Biochemist: The target is a polyketide cyclase from Exiguobacterium.

Target sequence: MPIAKLMSRDESCDVTIESYAYAYPDADNIHDAAWHRNWVGLHTPDHRITFDDVMLDSLLVAHYIPMFESFVAGDVSEVEFEPTEPFVSLTVTRRDGDGDEVTVKGYLEHPLEGESEELAFTFETSVSNVTRFLEGLQAIADAYPIRDL

Starting minibinder: MEIPEEIFILMVGALLRRYKDDPSKLYKRLAKKLERYGRNYADLDNPKKFDPYLSDEQVELFEKLIEKFKKEQ

A model of the two together, with the target as the first chain:
Amino acid sequence: MPIAKLMSRDESCDVTIESYAYAYPDADNIHDAAWHRNWVGLHTPDHRITFDDVMLDSLLVAHYIPMFESFVAGDVSEVEFEPTEPFVSLTVTRRDGDGDEVTVKGYLEHPLEGESEELAFTFETSVSNVTRFLEGLQAIADAYPIRDL
Amino acid sequence: MEIPEEIFILMVGALLRRYKDDPSKLYKRLAKKLERYGRNYADLDNPKKFDPYLSDEQVELFEKLIEKFKKEQ
Repeated sequence: MPIAKLMSRDESCDVTIESYAYAYPDADNIHDAAWHRNWVGLHTPDHRITFDDVMLDSLLVAHYIPMFESFVAGDVSEVEFEPTEPFVSLTVTRRDGDGDEVTVKGYLEHPLEGESEELAFTFETSVSNVTRFLEGLQAIADAYPIRDL
Repeated sequence: MEIPEEIFILMVGALLRRYKDDPSKLYKRLAKKLERYGRNYADLDNPKKFDPYLSDEQVELFEKLIEKFKKEQ
């Protein structure tokens, strides 16, 4: 199962996104054909949240991969990640230009009970851990390519 | 942040199809995307641009959402 995992430097926090199927495998149009079924997880000292829903799509994953590549390469100091279903959003920022001090600021909102507010989180990580997240996005894109009908 | 126009169109179309029966969620999703990508309700003009197979009822719903965005700009 292709999984994109962004872990904090001290491993106390992580965000995970797994694609395990096309949501509409028999779709006859490009919109429905692109959606994935996702397991999504947020683990912090204060929260342990997991849900299963339609969130990613192949088109937007393909859009974000080169943006993360540019970030990892040091060509940009910030990348923002938001799936078409905005259940999880991330802002990943290098604190000192092209150094290894990376801050992740994110929000999680899912229509479980008590979904009236976004859950904000922040953690510190490394370029190496962002690279592993990017490798996970690439694995998702490889397993669930854009289906051109 | 910036997004290619063709990706924005496909993304809006995907949300329209997914939330065709839930205008409150559709509004919330579109509001978040407009904010994320620095767009406004004028970029949602012409609903058949996003999905040419929208029914007359869906077009009417979308036009009501655009009016709501105008009031809340």

Every structure and binding outcome here is predicted, not measured.

The first step mutates binder arginine 29 and lysine 33 to glutamate. Both sit in helix 2, forming salt bridges with target Glu85 and Glu82, respectively. Better, worse or a tie?

Structural biologist: Far worse, by prediction. No reliable bound arrangement emerges, probably because the new negative charges face an acidic target loop. The starting sequence remains our working design.

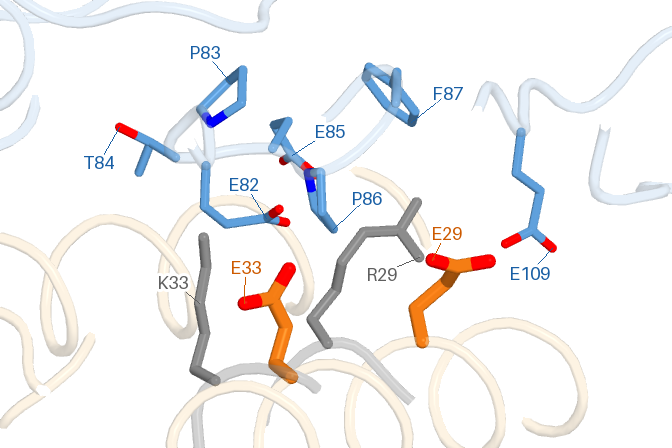
Arginine 29 and lysine 33 to glutamate, with old side chains gray, new ones orange, and target residues, including Glu82 and Glu85, blue. In every panel, a dashed line is a polar contact in that particular model; a bond that most other predictions lack is treated as absent in the text.

Biochemist: In helix 1, take glycine 13 to alanine and alanine 14 to tyrosine. Gly13 grazes target His31, while Ala14 rests against His31 and Trp35. Good idea or bad?

Structural biologist: Bad; predicted binding drops, and the binder's placement becomes uncertain. Tyrosine may crowd those target rings, but the two mutations cannot be separated.

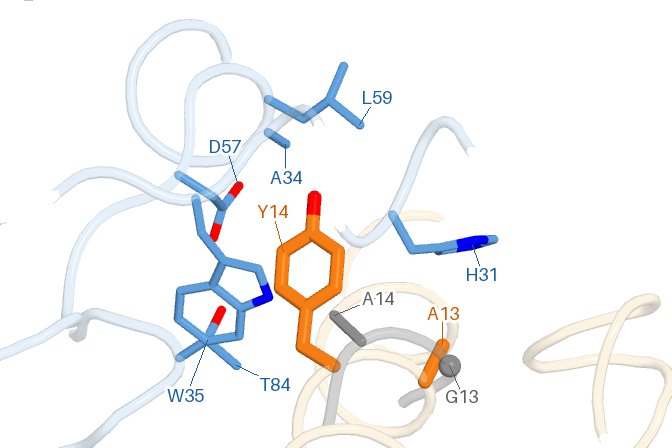
Glycine 13 to alanine and alanine 14 to tyrosine, near target His31 and Trp35.

Biochemist: Next are arginine 17 to lysine and lysine 33 to leucine. Arg17, in helix 1, touches target Asn29 and His31. Lys33 pairs with target Glu82 and hydrogen-bonds to the backbone of Pro83 and Thr84. Is association less stable?

Structural biologist: Yes, much less stable in the model, with no dependable pose. Leucine cannot make lysine's polar bonds, though either mutation could contribute.

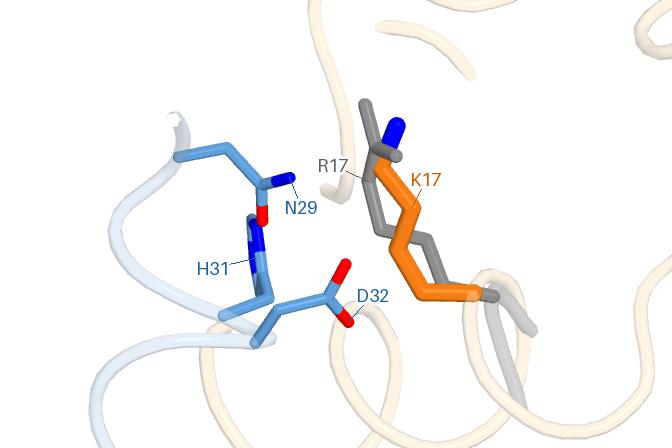
Arginine 17 to lysine, beside target Asn29, His31 and Asp32.

Biochemist: Binder Leu15, in helix 1, lies against target Thr84. Does binding get better or worse with leucine 15 to asparagine?

Structural biologist: Much worse, the prediction says, and the complex is poorly defined. A nonpolar side chain probably suits the threonine's methyl group, and asparagine may also weaken the helix.

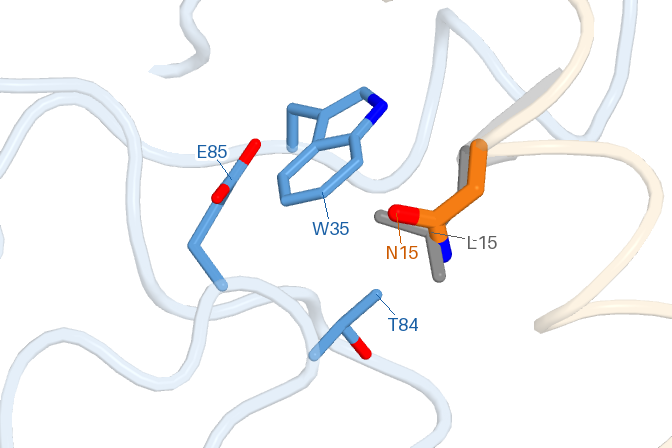
Leucine 15 to asparagine, laid onto the earlier design's pose near target Thr84 and Glu85.

Biochemist: Consider lysine 33 to leucine alone, replacing the residue that holds target Glu82, Pro83 and Thr84. Is binding increased, decreased or unchanged?

Structural biologist: Decreased, as computed, with no convincing docking. Losing lysine's salt bridge and hydrogen bonds is the likely cause. The drop is larger when binder Arg17 changes too, suggesting that it also contributes.

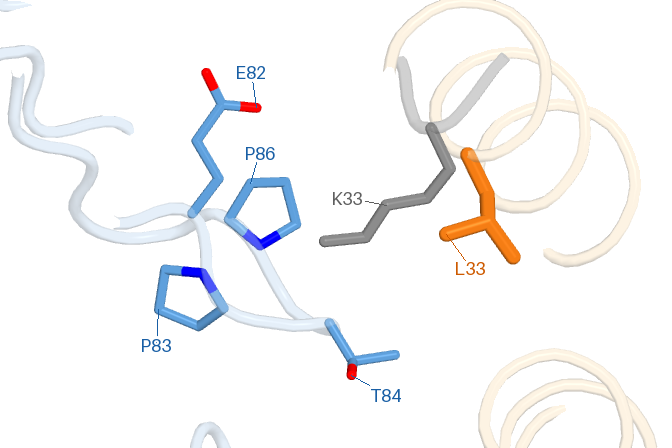
Lysine 33 to leucine, beside target Glu82, Pro83 and Thr84.

Biochemist: In helix 1, Leu10 contacts target Ile30 and Leu59. Does leucine 10 to histidine bind more tightly than the working design?

Structural biologist: Yes, it is predicted to. His10 sits against target His31 and Leu59, and binder Lys32 gains a salt bridge to target Glu109. A polar ring may suit this partly polar patch. His10 joins the working design.

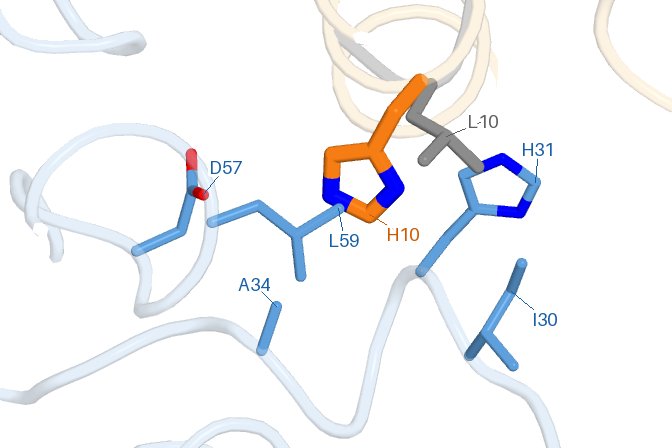
Leucine 10 to histidine, among target Ile30, His31 and Leu59.

Biochemist: Now histidine 10 to glutamate, replacing that ring beside target His31 and Leu59. Would you tag it better, worse or tied?

Structural biologist: Far worse in the prediction. Glu10 hydrogen-bonds to target His31 and still touches Leu59, but binder Ala14 loses His31, and binder Arg18 loses its hydrogen bond to target Tyr24. Repulsion from nearby target Asp57 may shift the helix.

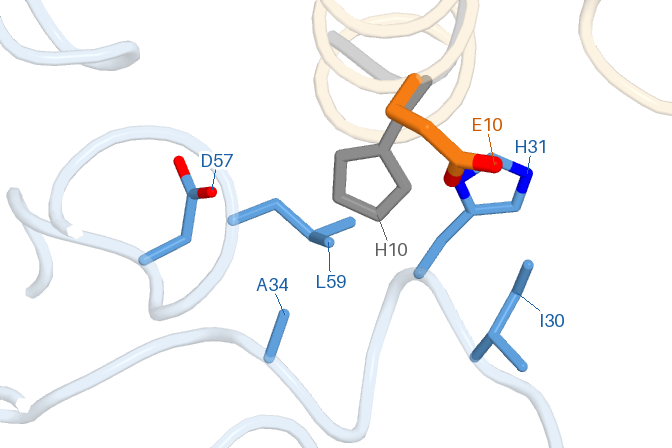
Histidine 10 to glutamate, near target His31, Asp57 and Leu59.

Biochemist: How about returning histidine 10 to leucine, by target His31 and Leu59, while mutating tyrosine 19 to lysine? Tyr19, in helix 1, leans on target Glu85 and hydrogen-bonds to it. A good idea?

Structural biologist: A bad one; modelled binding falls sharply, leaving no trustworthy pose. The starting design docks with Leu10, so suspicion falls on losing Tyr19. A positive charge apparently cannot replace its ring and hydroxyl.

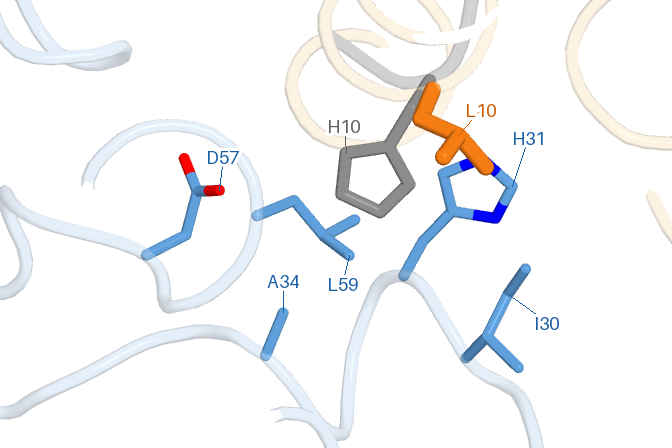
Histidine 10 to leucine, near target Ile30, His31 and Leu59.

Biochemist: This step combines glycine 13 to tyrosine, at the edge of target His31, with lysine 33 to valine, where lysine holds the target's Glu82 loop. Does that destabilize the complex?

Structural biologist: Yes, greatly, according to the model. Tyr13 meets target His31, and binder His10 gains hydrogen bonds to target His31 and Asp57, but Val33 makes no lasting contact and binder Ala14 loses His31. Those losses plausibly outweigh the gains.

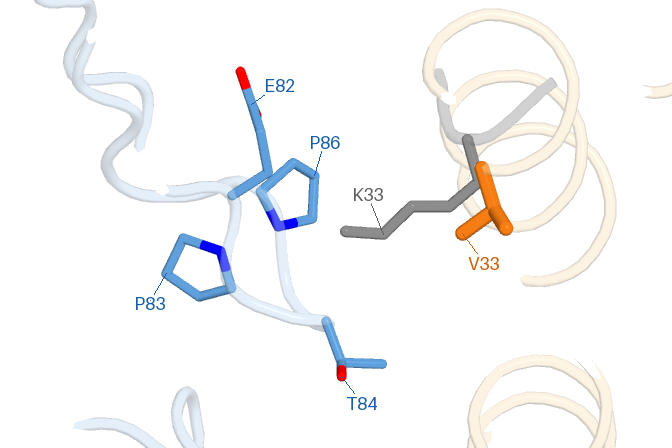
Lysine 33 to valine, beside target Glu82, Pro83 and Thr84.

Biochemist: Take alanine 14 to arginine with aspartate 45 to glutamate. Ala14 touches target His31 and Trp35, while Asp45, in a binder loop, has no regular partner on the target. Worse or better?

Structural biologist: Better, by prediction. Arg14 keeps both contacts, adding a salt bridge to target Asp57 and a hydrogen bond to Thr84, although binder Lys32 releases target Glu109. Glu45 stays off the interface, so arginine's reach and charge are the likelier explanation, though neither mutation is tested alone. Both carry forward.

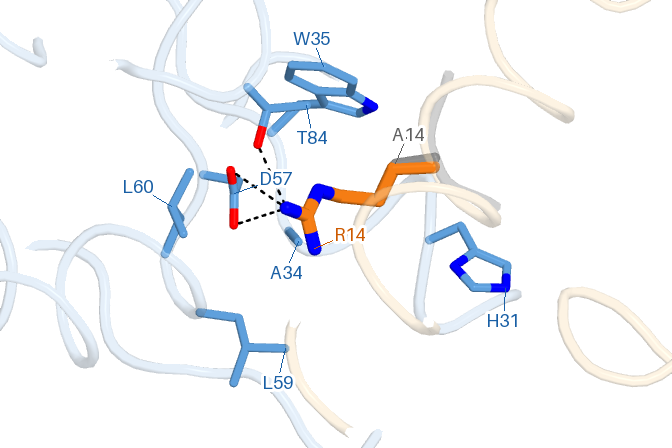
Alanine 14 to arginine, among target His31, Trp35, Asp57 and Thr84.

Biochemist: Binder Arg36, in helix 2, forms salt bridges with target Glu80 and Glu82. How would you classify binding after arginine 36 to lysine?

Structural biologist: Strongly decreased, as modelled. Lys36 keeps the Glu80 bridge but merely touches Glu82, and binder Arg14 loses its bond to target Thr84. Arginine's broad guanidinium group probably spans the two carboxylates as lysine cannot.

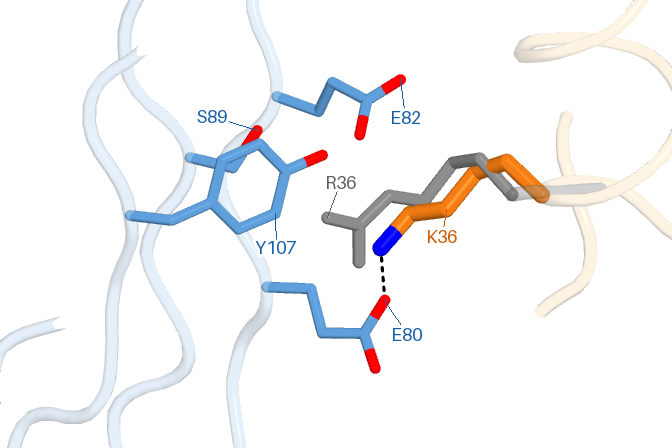
Arginine 36 to lysine, beside target Glu80 and Glu82.

Biochemist: Pair glycine 13 to tyrosine with lysine 33 to tryptophan. Gly13 still skims target His31, and Lys33 bonds to target Glu82, Pro83 and Thr84. Tighter than the working design?

Structural biologist: No, predicted binding is far weaker, without a settled pose. Like leucine and valine, tryptophan lacks the charged tip this loop seems to need, although Tyr13 may share the blame.

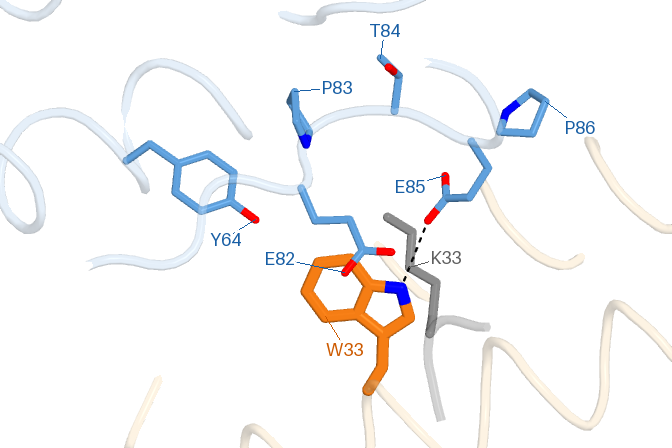
Lysine 33 to tryptophan, near target Tyr64, Glu82 and Thr84.

Biochemist: Next, arginine 18 to glutamate with arginine 36 to lysine. From helix 1, Arg18 bridges target Asp53 and Glu85, hydrogen-bonds to Tyr24, and lies against Trp35 and Val54. Arg36 spans target Glu80 and Glu82. Better, worse or a tie?

Structural biologist: Much worse, as computed, and the binder cannot be placed reliably. Glutamate between two acids should be repelled, but Lys36 is already costly alone, so Glu18's share is unclear.

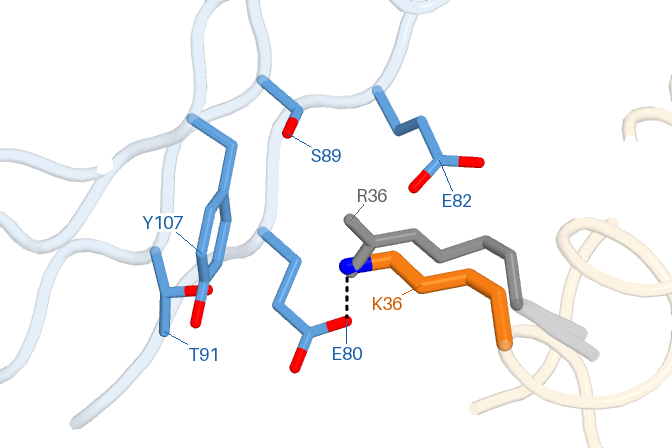
Arginine 36 to lysine, with target Glu80, Glu82 and Ser89.

Biochemist: What about methionine 11 to tryptophan plus arginine 14 to threonine, both in helix 1? Met11 touches target Thr84, and Arg14 engages target His31, Trp35, Asp57 and Thr84. Good move or bad?

Structural biologist: Bad; expected affinity drops steeply, and no clear complex emerges. Threonine cannot replace the salt bridge, and tryptophan may be too bulky. Either could be responsible.

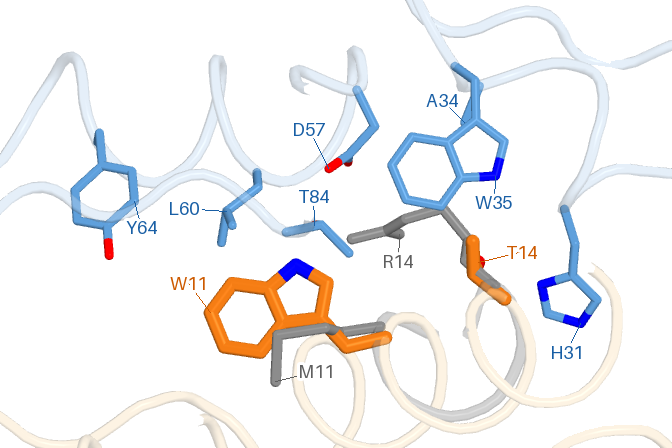
Methionine 11 to tryptophan and arginine 14 to threonine, laid onto the earlier design's pose near target Trp35, Asp57 and Thr84.

Biochemist: Now lysine 32 to arginine and phenylalanine 69 to leucine. Lys32, in helix 2, rests on target Pro86, while Phe69, in helix 3, has no consistent target contact. Is association less stable?

Structural biologist: No, it is predicted to become more stable. Arg32 keeps Pro86 and adds salt bridges to target Glu82 and Glu118. That plausibly explains the gain, although Leu69, still off the interface, could act indirectly. Both enter the working design.

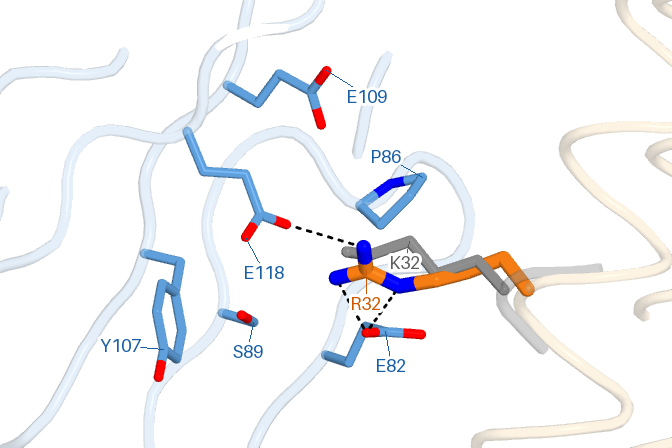
Lysine 32 to arginine, near target Glu82, Pro86 and Glu118.

Biochemist: With Arg32 in place, binder Arg36 still bridges target Glu80 and Glu82. Does arginine 36 to lysine now make binding worse or better?

Structural biologist: Far worse again, in the model. Lys36 bridges only to Glu80, and binder Arg18 loses its bond to target Tyr24. The neighboring Arg32 apparently cannot compensate.

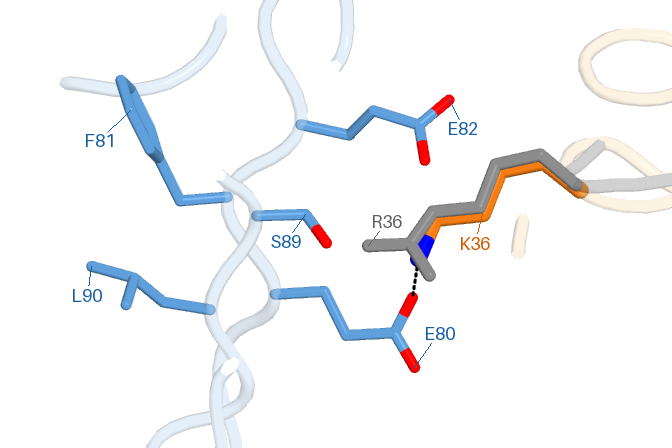
Arginine 36 to lysine, alongside target Glu80, Phe81 and Glu82.

Biochemist: Binder Tyr37, in helix 2, hydrogen-bonds to target Tyr64. Does tyrosine 37 to phenylalanine leave binding increased, decreased or unchanged?

Structural biologist: About unchanged, by prediction. Phe37 loses that bond but settles against target Glu82, while binder Arg32 gains a hydrogen bond to target Ser89. These changes may offset each other. The working design keeps Tyr37.

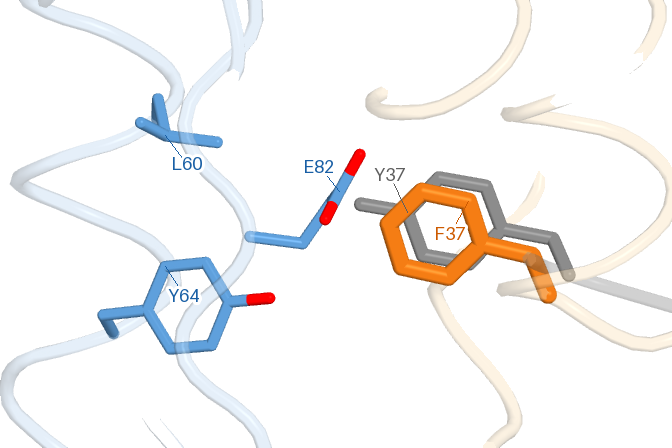
Tyrosine 37 to phenylalanine, near target Leu60, Tyr64 and Glu82.

Biochemist: Take histidine 10 to phenylalanine with arginine 32 to lysine. His10 touches target Ile30, His31 and Leu59 and hydrogen-bonds to Ile30's backbone. Arg32 bridges target Glu82 and Glu118 beside Pro86. Is binding tighter?

Structural biologist: No, it is computed to be much weaker. Phe10 keeps only nonpolar contacts with target Ile30 and Leu59, and Lys32 keeps only Pro86. Both positions lose polar bonds, so either may drive the decline.

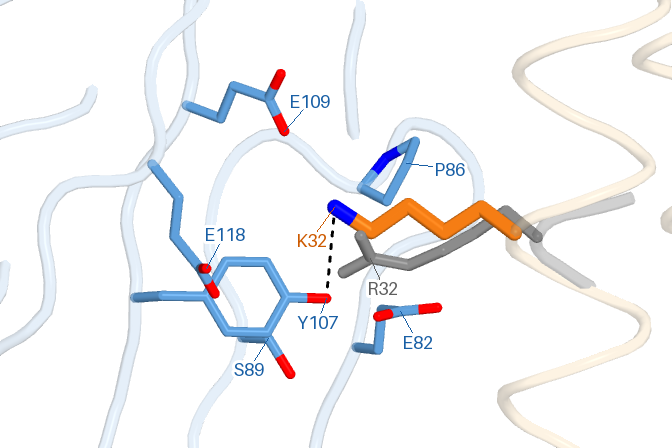
Arginine 32 to lysine, near target Glu82, Pro86 and Glu118.

Biochemist: Which design is best overall?

Structural biologist: The one carrying leucine 10 to histidine, alanine 14 to arginine, lysine 32 to arginine, aspartate 45 to glutamate and phenylalanine 69 to leucine. It is predicted to bind far better than the start, with a confidently modelled interface.

Final sequence: MEIPEEIFIHMVGRLLRRYKDDPSKLYKRLARKLERYGRNYADLENPKKFDPYLSDEQVELFEKLIEKLKKEQ

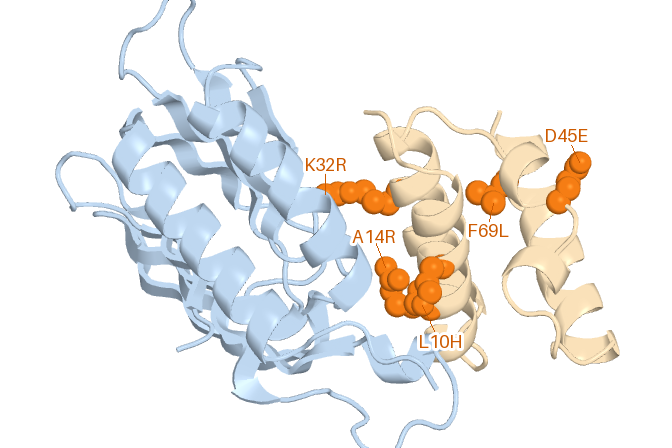
The final complex, with the target pale blue, the binder pale orange, and side chains that differ from the start as orange spheres.

Biochemist: So what does this target want from a binder?

Structural biologist: The predictions favor two helices presenting long, positive side chains to its acidic residues. On binder helix 2, that means Arg36 spanning target Glu80 and Glu82, Lys33 holding target Glu82 and the adjoining backbone, and probably Arg32 reaching target Glu118. On helix 1, Arg14 appears suited to target Asp57. Binder Arg18, Tyr19 and Arg29 converge on target Glu85, though their evidence comes from paired mutations.

They also favor histidine at binder position 10, beside target His31 and Leu59, and nonpolar leucine at 15, against target Thr84. Position 37 accepts tyrosine or phenylalanine.

They argue against glutamate facing the acidic patches, hydrophobic replacements at binder position 33, asparagine at 15 and lysine at 36, where the shape of the charged group seems to matter along with its charge.